The target is a putative bacterial endonuclease.

Target sequence: MNATFYILYSNDADKYYIGHTTEPIKERLRKHLSNHDGFTAKYKDWTIIYTEEYATKELAYQRERQVKAWKSRKKIARFFFYF

Starting nanobody, numbered sequentially: QVQLVESGGGLVQAGGSLRLSCAASGITFSPLFLAWYRQDPGKQRALVARIFTNGTTRYDDSVKGRFTISRDNAKNTVHLQMNSLKPEDTAVYYCNALSLPLGGEYWGQGTQVTVSS

Structure prediction before any mutation:
Amino acid sequence: MNATFYILYSNDADKYYIGHTTEPIKERLRKHLSNHDGFTAKYKDWTIIYTEEYATKELAYQRERQVKAWKSRKKIARFFFYF
Amino acid sequence: QVQLVESGGGLVQAGGSLRLSCAASGITFSPLFLAWYRQDPGKQRALVARIFTNGTTRYDDSVKGRFTISRDNAKNTVHLQMNSLKPEDTAVYYCNALSLPLGGEYWGQGTQVTVSS
């Protein structure tokens, strides 16, 4: 089972979304854009700016947690993480 | 080791143009997030422009319409075209690169831009 770690960016929001999925990434993006009540629902200009492929969902989720921890410690924060 | 080298700074009259370049050695730019920052005396570095691997760009409001960031992955370079320069654009400009695979952030040594009236 393959999984994708991904980052979305909205220029209108100047914000990033960090996640993982076992779905094809284009379908996951379509779901983000199509009318969810989540973090991404307010803006419609989300694009995929980065992906990494993993053999399992668990590995992709570990990567998501790692990158989110960079935000929590403000490591490289001025570049990525003014969410 | 990774090295970023800026060039293209200098002294220019207000209303003029400069093109900054940043070349990398020891790392390939294509998977990296790239940016230009500026630093005024006594202040922290501030974002001027950012470009992602997919070509999406972001600009500080003060430079929108005047500055353009671009990347040339084949030449391993990033550029900042600075048009309609104003005295308030005077600063040291830094190239910045972020590697998500490696978790590293890299900076050049900076290039001075001075805009005279």
């Amino acid at each position: 089972m393959n999984a994708t770690f991904y980052i979305l960016y909205s220029n209108d929001a100047d914000k990033y979304y960090i996640g993982h999925t076992t779905e094809p990434i284009k379908e996951r993006l379509r779901k983000h854009l199509s009318n969810h009540d989540g973090f991404t629902a307010k803006y419609k200009d989300w694009t995929i700016i980065y992906t990494e492929e993993y053999a399992t969902k668990e590995l992709a989720y570990q990567r998501e947690r790692q990158v989110k921890a960079w935000k929590s410690r403000k490591k490289i924060a001025r570049f990525f993480f003014y969410f | 080791q990774v090295q970023l080298v800026e060039s293209g700074g200098g002294l220019v009259q207000a209303g003029g143009s400069l093109r900054l370049s940043c070349a990398a050695s020891g790392i390939t730019f294509s998977p990296l997030f790239l940016a230009w920052y500026r630093q005024d005396p006594g202040k922290q570095r501030a974002l001027v422009a950012r470009i992602f691997t997919n070509g999406t760009t972001r600009y500080d409001d003060s430079v929108k319409g005047r500055f353009t960031i671009s990347r040339d992955n084949a030449k391993n370079t990033v550029h900042l075209q600075m048009n309609s320069l104003k005295p308030e654009d005077t600063a040291v400009y830094y190239c910045n690169a972020l590697s998500l695979p490696l978790g590293g952030e890299y900076w050049g040594q900076g290039t001075q831009v001075t805009v005279s009236s």

All structures and outcomes here are computed predictions about the interface, not measurements.

## Candidate 1

P31D, L34R and L100Y alter the starting binder. P31 grazes target Y50 and L34 grazes target F79, while L100, in CDR3, nestles among target Y50, V67, W70 and F80. Predicted binding is far weaker, with no reliable pose. Added charges or an oversized tyrosine could be responsible.

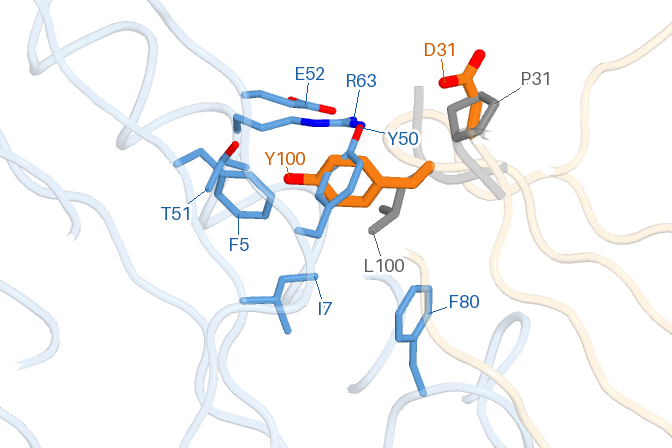
L100Y and P31D overlaid on the earlier pose, with old side chains gray, new ones orange and target residues, including Y50 and F80, blue. Dashes in these pictures mark polar contacts in a single prediction; the discussion ignores those that don't recur across predictions.

## Candidate 2

P101K replaces a CDR3 proline that skims target Y50, E52 and R63. The predicted effect is positive, and this becomes the working design. Lysine makes the same faint contacts, but binder R50 and F52 now lean on target F79, while binder N54 loses its hydrogen bond to target T47. Removing proline may let the loop settle differently.

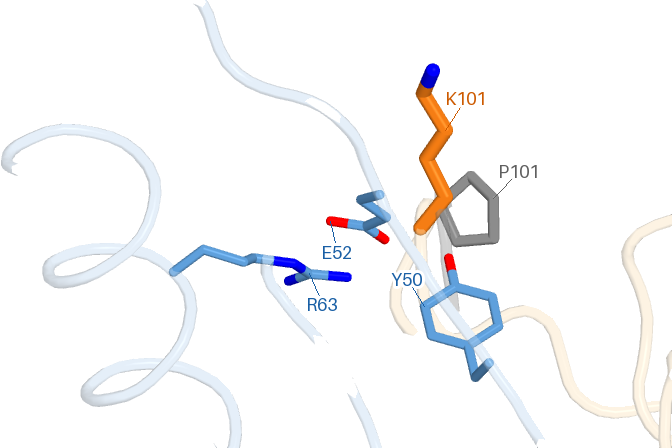
P101K beside target Y50, E52 and R63.

## Candidate 3

L100A shortens the leucine lying against target Y50 and W70. It comes out behind in the prediction. Alanine keeps Y50 and the backbone hydrogen bond to target R63 but loses W70, suggesting that this hydrophobic patch needs a larger side chain.

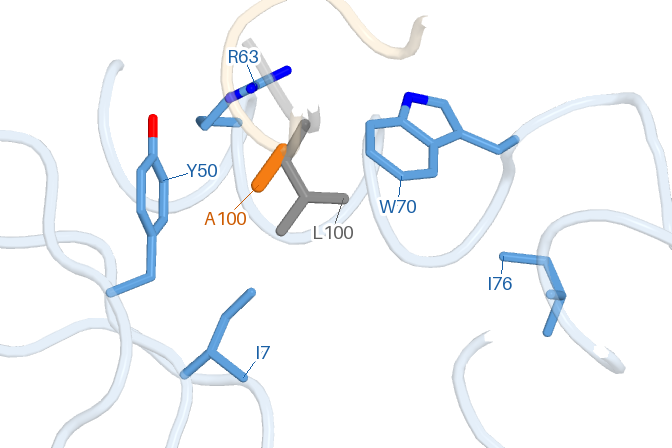
L100A with target Y50, R63 and W70.

## Candidate 4

F33Y, F52I and L100R change all three binding loops. F33 contacts target Y50 and F79; F52 meets target Y9, Y16, I49 and F79; L100 touches target Y50 and W70. The combination is computed to be highly unfavorable and cannot be placed reliably. Burying arginine among aromatic rings is one plausible cost.

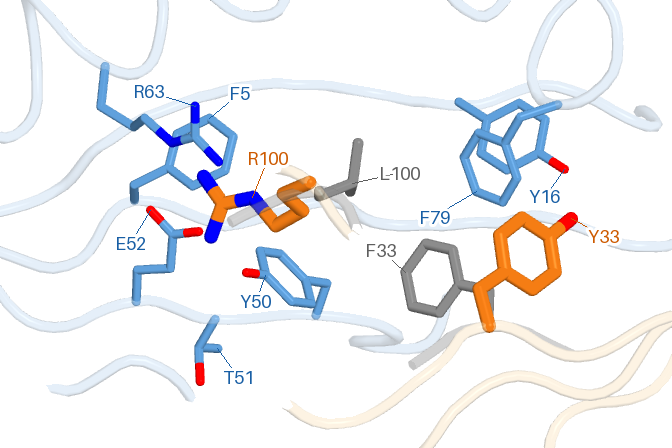
L100R and F33Y overlaid on the earlier pose near target Y50, R63 and F79.

## Candidate 5

F33R, R58L and E105G replace the ring against target Y50 and F79 and the salt-bridge partners of target D14 and R78, respectively. They are expected to hurt badly, and the pose is uncertain. Both ion pairs become impossible, and a charge probably enters a nonpolar patch.

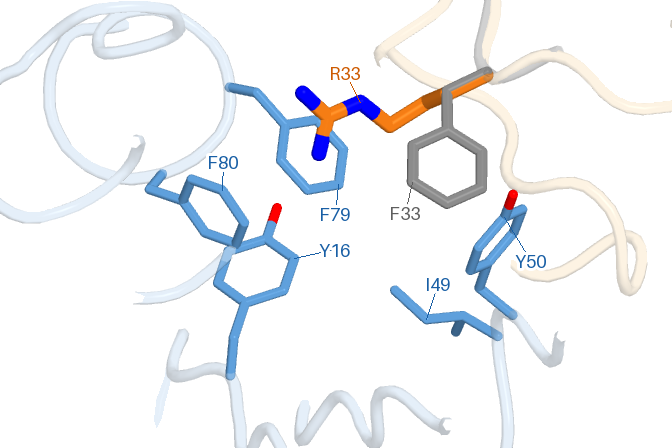
F33R overlaid on the earlier pose near target I49, Y50 and F79.

## Candidate 6

F33L and R50W change two residues resting on target F79, whose backbone also accepts a hydrogen bond from binder R50. The candidate falls far behind in the prediction, without a dependable pose. Leucine may cover too little surface, or tryptophan may crowd the site.

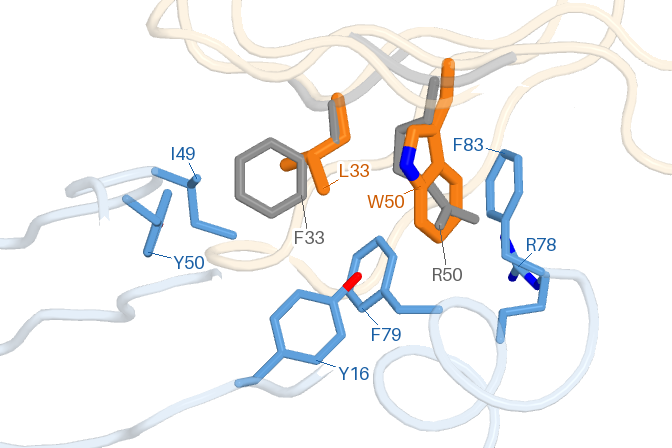
R50W and F33L with target Y16, Y50 and F79.

## Candidate 7

L98I and L100R alter two CDR3 leucines, the first against target I76 and F79, the second against target Y50 and W70. The predicted effect is strongly negative, and no clear pose emerges. Arginine at binder position 100 is again suspect, though its effect is not isolated.

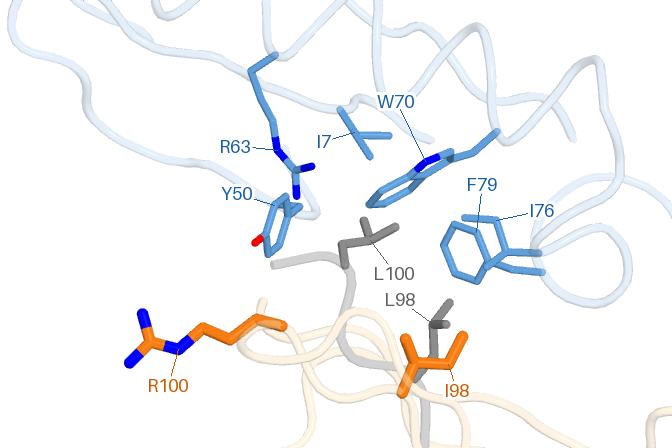
L100R and L98I overlaid on the earlier pose near target Y50, W70 and F79.

## Candidate 8

F52L, R58K and L100I come together. F52 touches target Y9, Y16, I49 and F79, R58 pairs with target D14, and L100 meets target Y50 and W70. Predicted binding is stronger, and all three enter the working design.

I100 adds target I7 and F80, K58 keeps the salt bridge and adds target F83, and L52 retains only target Y9 and I49. Isoleucine's branching may fit the hydrophobic patch better, but no single substitution can take the credit.

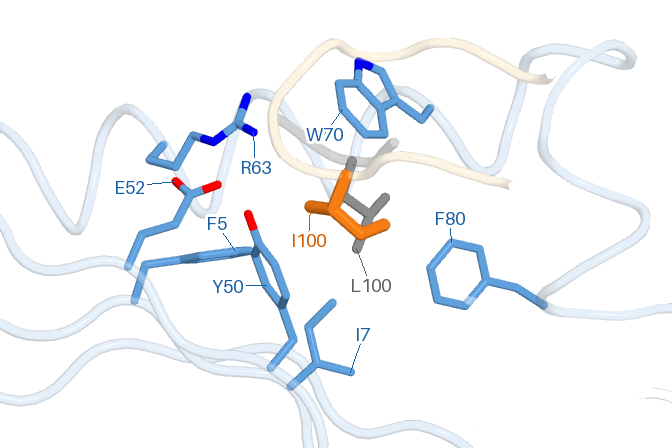
L100I among target I7, Y50, W70 and F80.

## Candidate 9

F33L removes the ring against target I49 and F79, while I100L replaces the isoleucine among target I7, Y50, W70 and F80. The pair is computed to be very unfavorable. L33 trades target I49 for F83, and L100 loses target I7 and F80, so poorer packing at either site could matter.

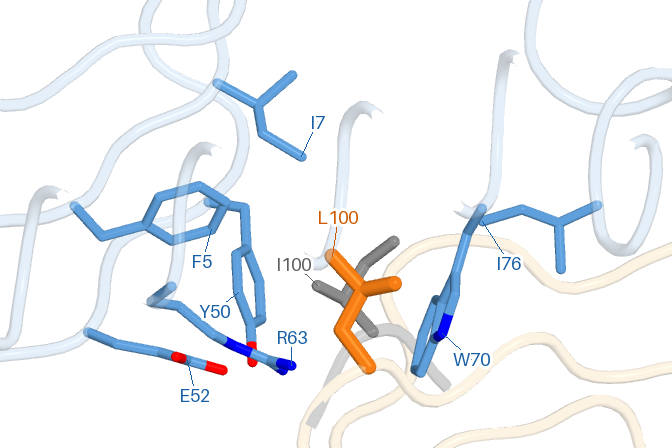
I100L with target I7, Y50 and W70.

## Candidate 10

L52F, I100L and K101P restore three starting residues. L52 touches target Y9 and I49, I100 fills the hydrophobic patch, and the K101 backbone hydrogen-bonds to target Y50 and R63. Predicted binding is much weaker. F52 regains target Y16, but L100 exchanges target I7 and F80 for V67, and P101 lacks the hydrogen bonds. The CDR3 changes seem the likelier cause.

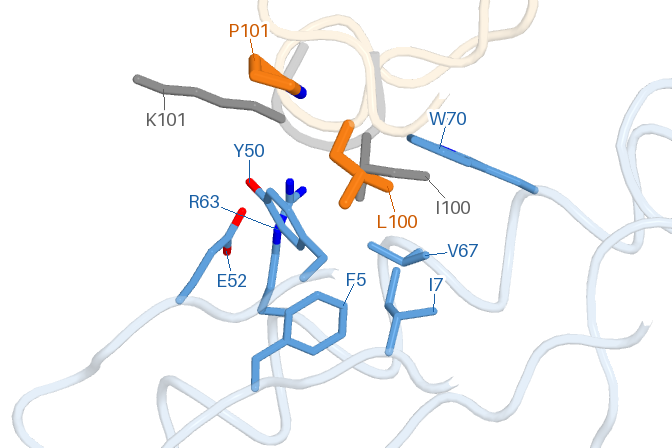
I100L and K101P near target Y50, R63 and V67.

## Candidate 11

F33H, K58Q and K101N replace, in order, the ring on target I49 and F79, the partner of target D14, and the residue bonded to target Y50 and R63. The prediction puts this candidate far behind, with no trustworthy pose. A more polar ring and a missing salt bridge may both contribute.

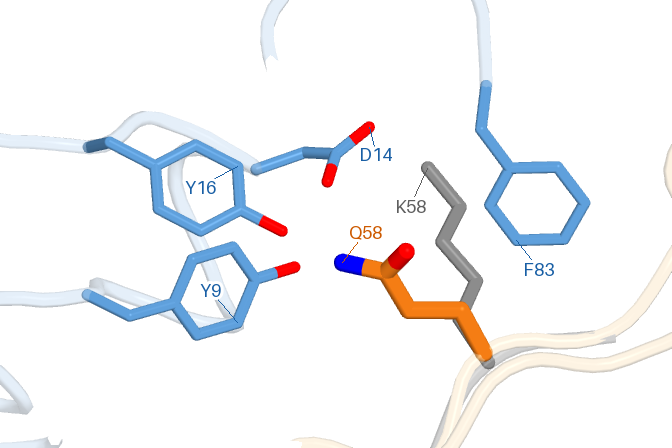
K58Q overlaid on the earlier pose near target D14 and F83.

## Candidate 12

G103L and G104V give side chains to two CDR3 glycines. G103 only brushes target W70, K75 and I76, and G104 brushes target K75. The pair is expected to help and joins the working design.

L103 lies against target Q66 and W70, with a backbone hydrogen bond to W70, and binder L98 also reaches that tryptophan. V104 makes little contact. Covering the broad indole ring is a likely source of the gain.

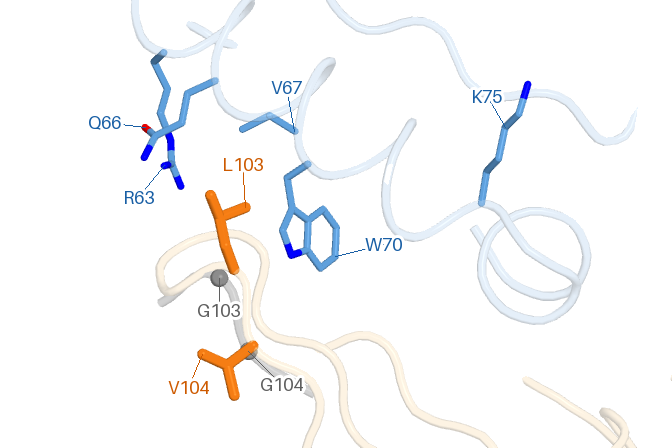
G103L and G104V beside target Q66, W70 and K75.

## Candidate 13

The substitutions are R50K, I100G and L103N. R50 hydrogen-bonds to target Y9 and Y16 and pairs with target D14; I100 contacts target I7, Y50 and V67; L103 covers target Q66 and W70. The predicted effect is sharply negative, leaving the pose unresolved. Two hydrophobic side chains disappear, and lysine may not reproduce arginine's bonding.

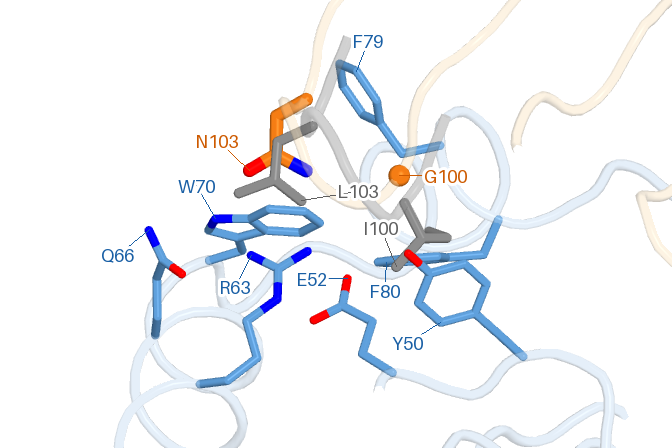
I100G and L103N with target Y50, Q66 and W70.

## Candidate 14

K101W, L103V and E105D all fall in CDR3. K101 bonds through its backbone to target Y50 and R63, L103 covers target Q66 and W70, and E105 pairs with target R78. Predicted binding is far weaker, and no pose is convincing. Tryptophan may be too bulky, or the shortened side chains may miss their partners.

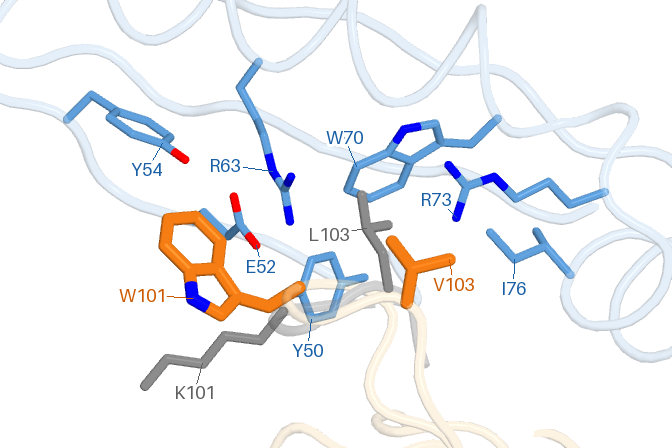
K101W and L103V near target Y50, R63 and W70.

## Candidate 15

P31I replaces a CDR1 proline in faint contact with target Y50. It is expected to hurt greatly, and the binder cannot be placed with confidence. So slight a contact does not explain this; proline may hold the loop in shape.

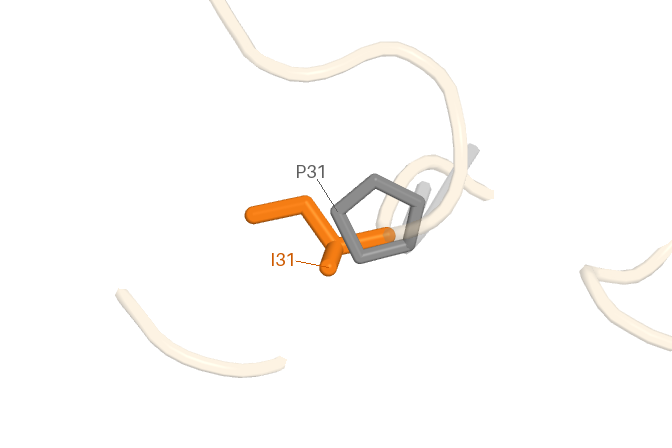
P31I overlaid on the earlier pose, with no target residue close enough to draw.

## Candidate 16

V104G removes a side chain that just reaches target W70. Predicted binding is essentially unchanged, and the working design keeps valine. Glycine grazes W70 too, while binder L47 gains target F79 and binder I100 gains target F5 and W70. This points to G103L as the useful substitution in candidate 12.

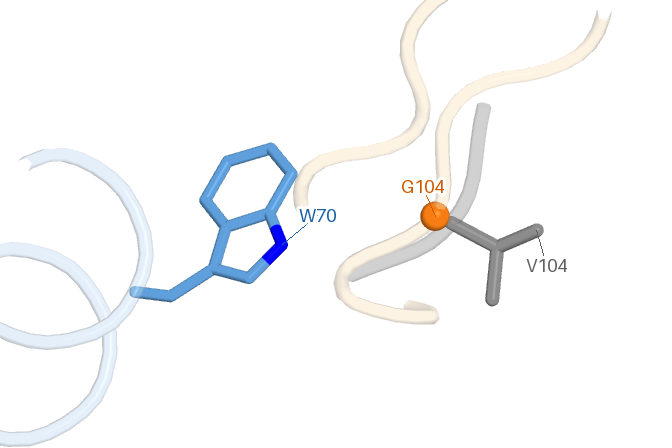
V104G beside target W70.

## Candidate 17

T28I changes a CDR1 threonine with no lasting target contact. It comes out far behind in the prediction. Isoleucine makes no steady contact either, but the binder shifts and its E105 loses the salt bridge to target R78. Local contacts offer no explanation, so the effect may be indirect.

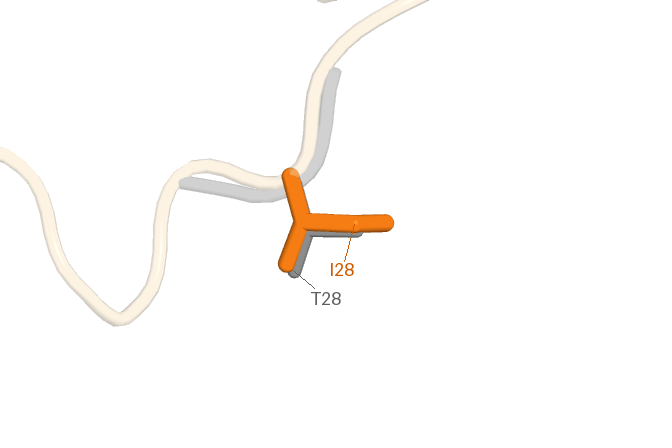
T28I, with the old binder overlaid on the new pose and no target residue close enough to draw.

## Candidate 18

L52F replaces the CDR2 leucine now touching target Y9 and Y16. The substitution is computed to be favorable and enters the working design.

The ring keeps both tyrosines and adds target I49. As the pose shifts, binder N54 and T57 gain hydrogen bonds to target I48 and N11, respectively, although binder R50 loses its bond to target Y9 and binder E105 its bridge to target R78. An aromatic ring seems to suit this surface, suggesting that candidate 8 gains despite F52L.

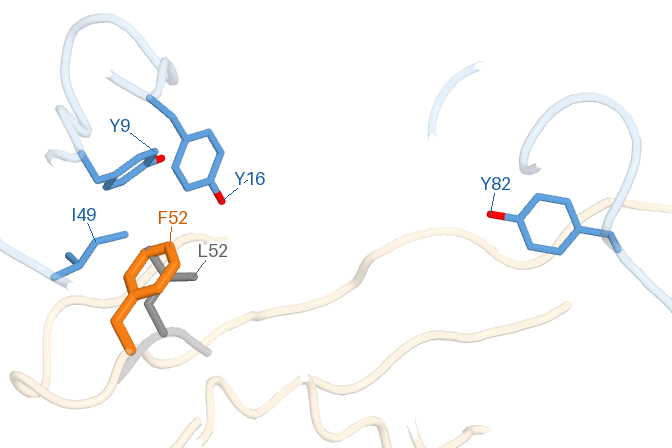
L52F with target Y9, Y16 and I49.

## Candidate 19

F33Y, T53V and K101I are combined. F33 rests on target I49 and Y50, T53 hydrogen-bonds to the target I49 backbone, and the K101 backbone bonds to target Y50 and R63. The predicted effect is heavily negative, with no credible pose. Valine lacks threonine's hydroxyl, and tyrosine's extra hydroxyl may not fit, but the causes cannot be separated.

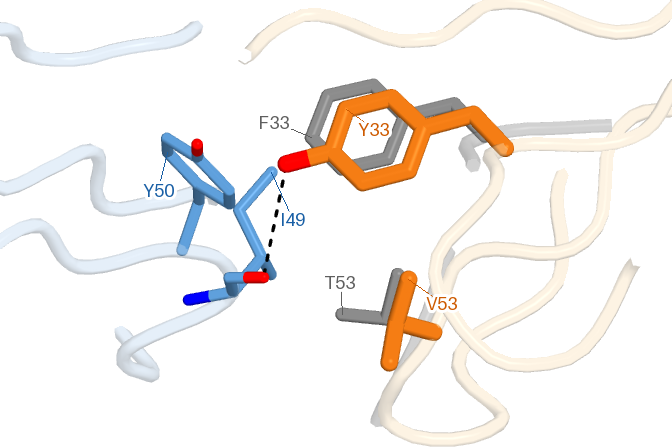
F33Y and T53V beside target I49 and Y50.

## Final design

Candidate 18 is the best overall. It carries R58K, L100I, P101K, G103L and G104V, and its predicted binding is far stronger than the starting design's, with a confidently modelled interface.

Final sequence: QVQLVESGGGLVQAGGSLRLSCAASGITFSPLFLAWYRQDPGKQRALVARIFTNGTTKYDDSVKGRFTISRDNAKNTVHLQMNSLKPEDTAVYYCNALSIKLLVEYWGQGTQVTVSS

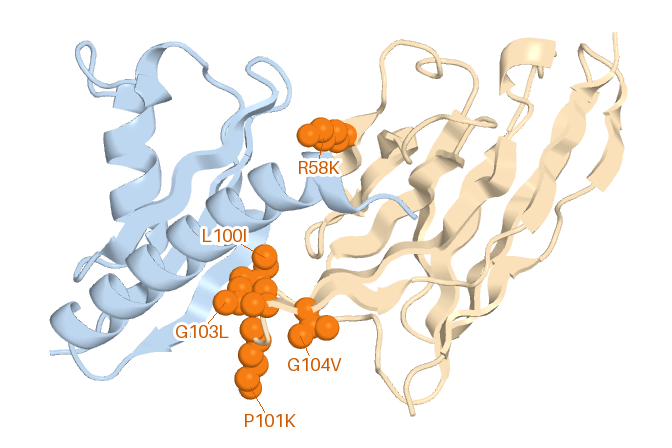
The final complex, with the target pale blue, the binder pale orange and side chains that differ from the start as orange spheres.

## What the predictions favor

In binder CDR3, the predictions favor sizeable aliphatic side chains: isoleucine at 100 against target I7 and Y50, and leucines at 98 and 103 around target W70. Lysine is preferred to proline at binder 101, where the backbone bonds to target Y50 and R63. Binder 104 accepts valine or glycine.

On the target's strands, they favor phenylalanine at binder 52, against target Y9, Y16 and I49. Binder F33, on target I49 and Y50, also looks worth keeping, since every candidate replacing it falls far behind, though always with other substitutions. Small polar residues at binder 53 and 54 hydrogen-bond to the target's T47 to I49 stretch, while binder K58 and E105 pair with target D14 and K74, respectively.

The predictions argue against shrinking binder position 100 and, less directly, against arginine or tyrosine there or removing the salt-bridging charges. They also disfavor isoleucine in place of binder T28 or P31, even though those residues make little or no contact with the target.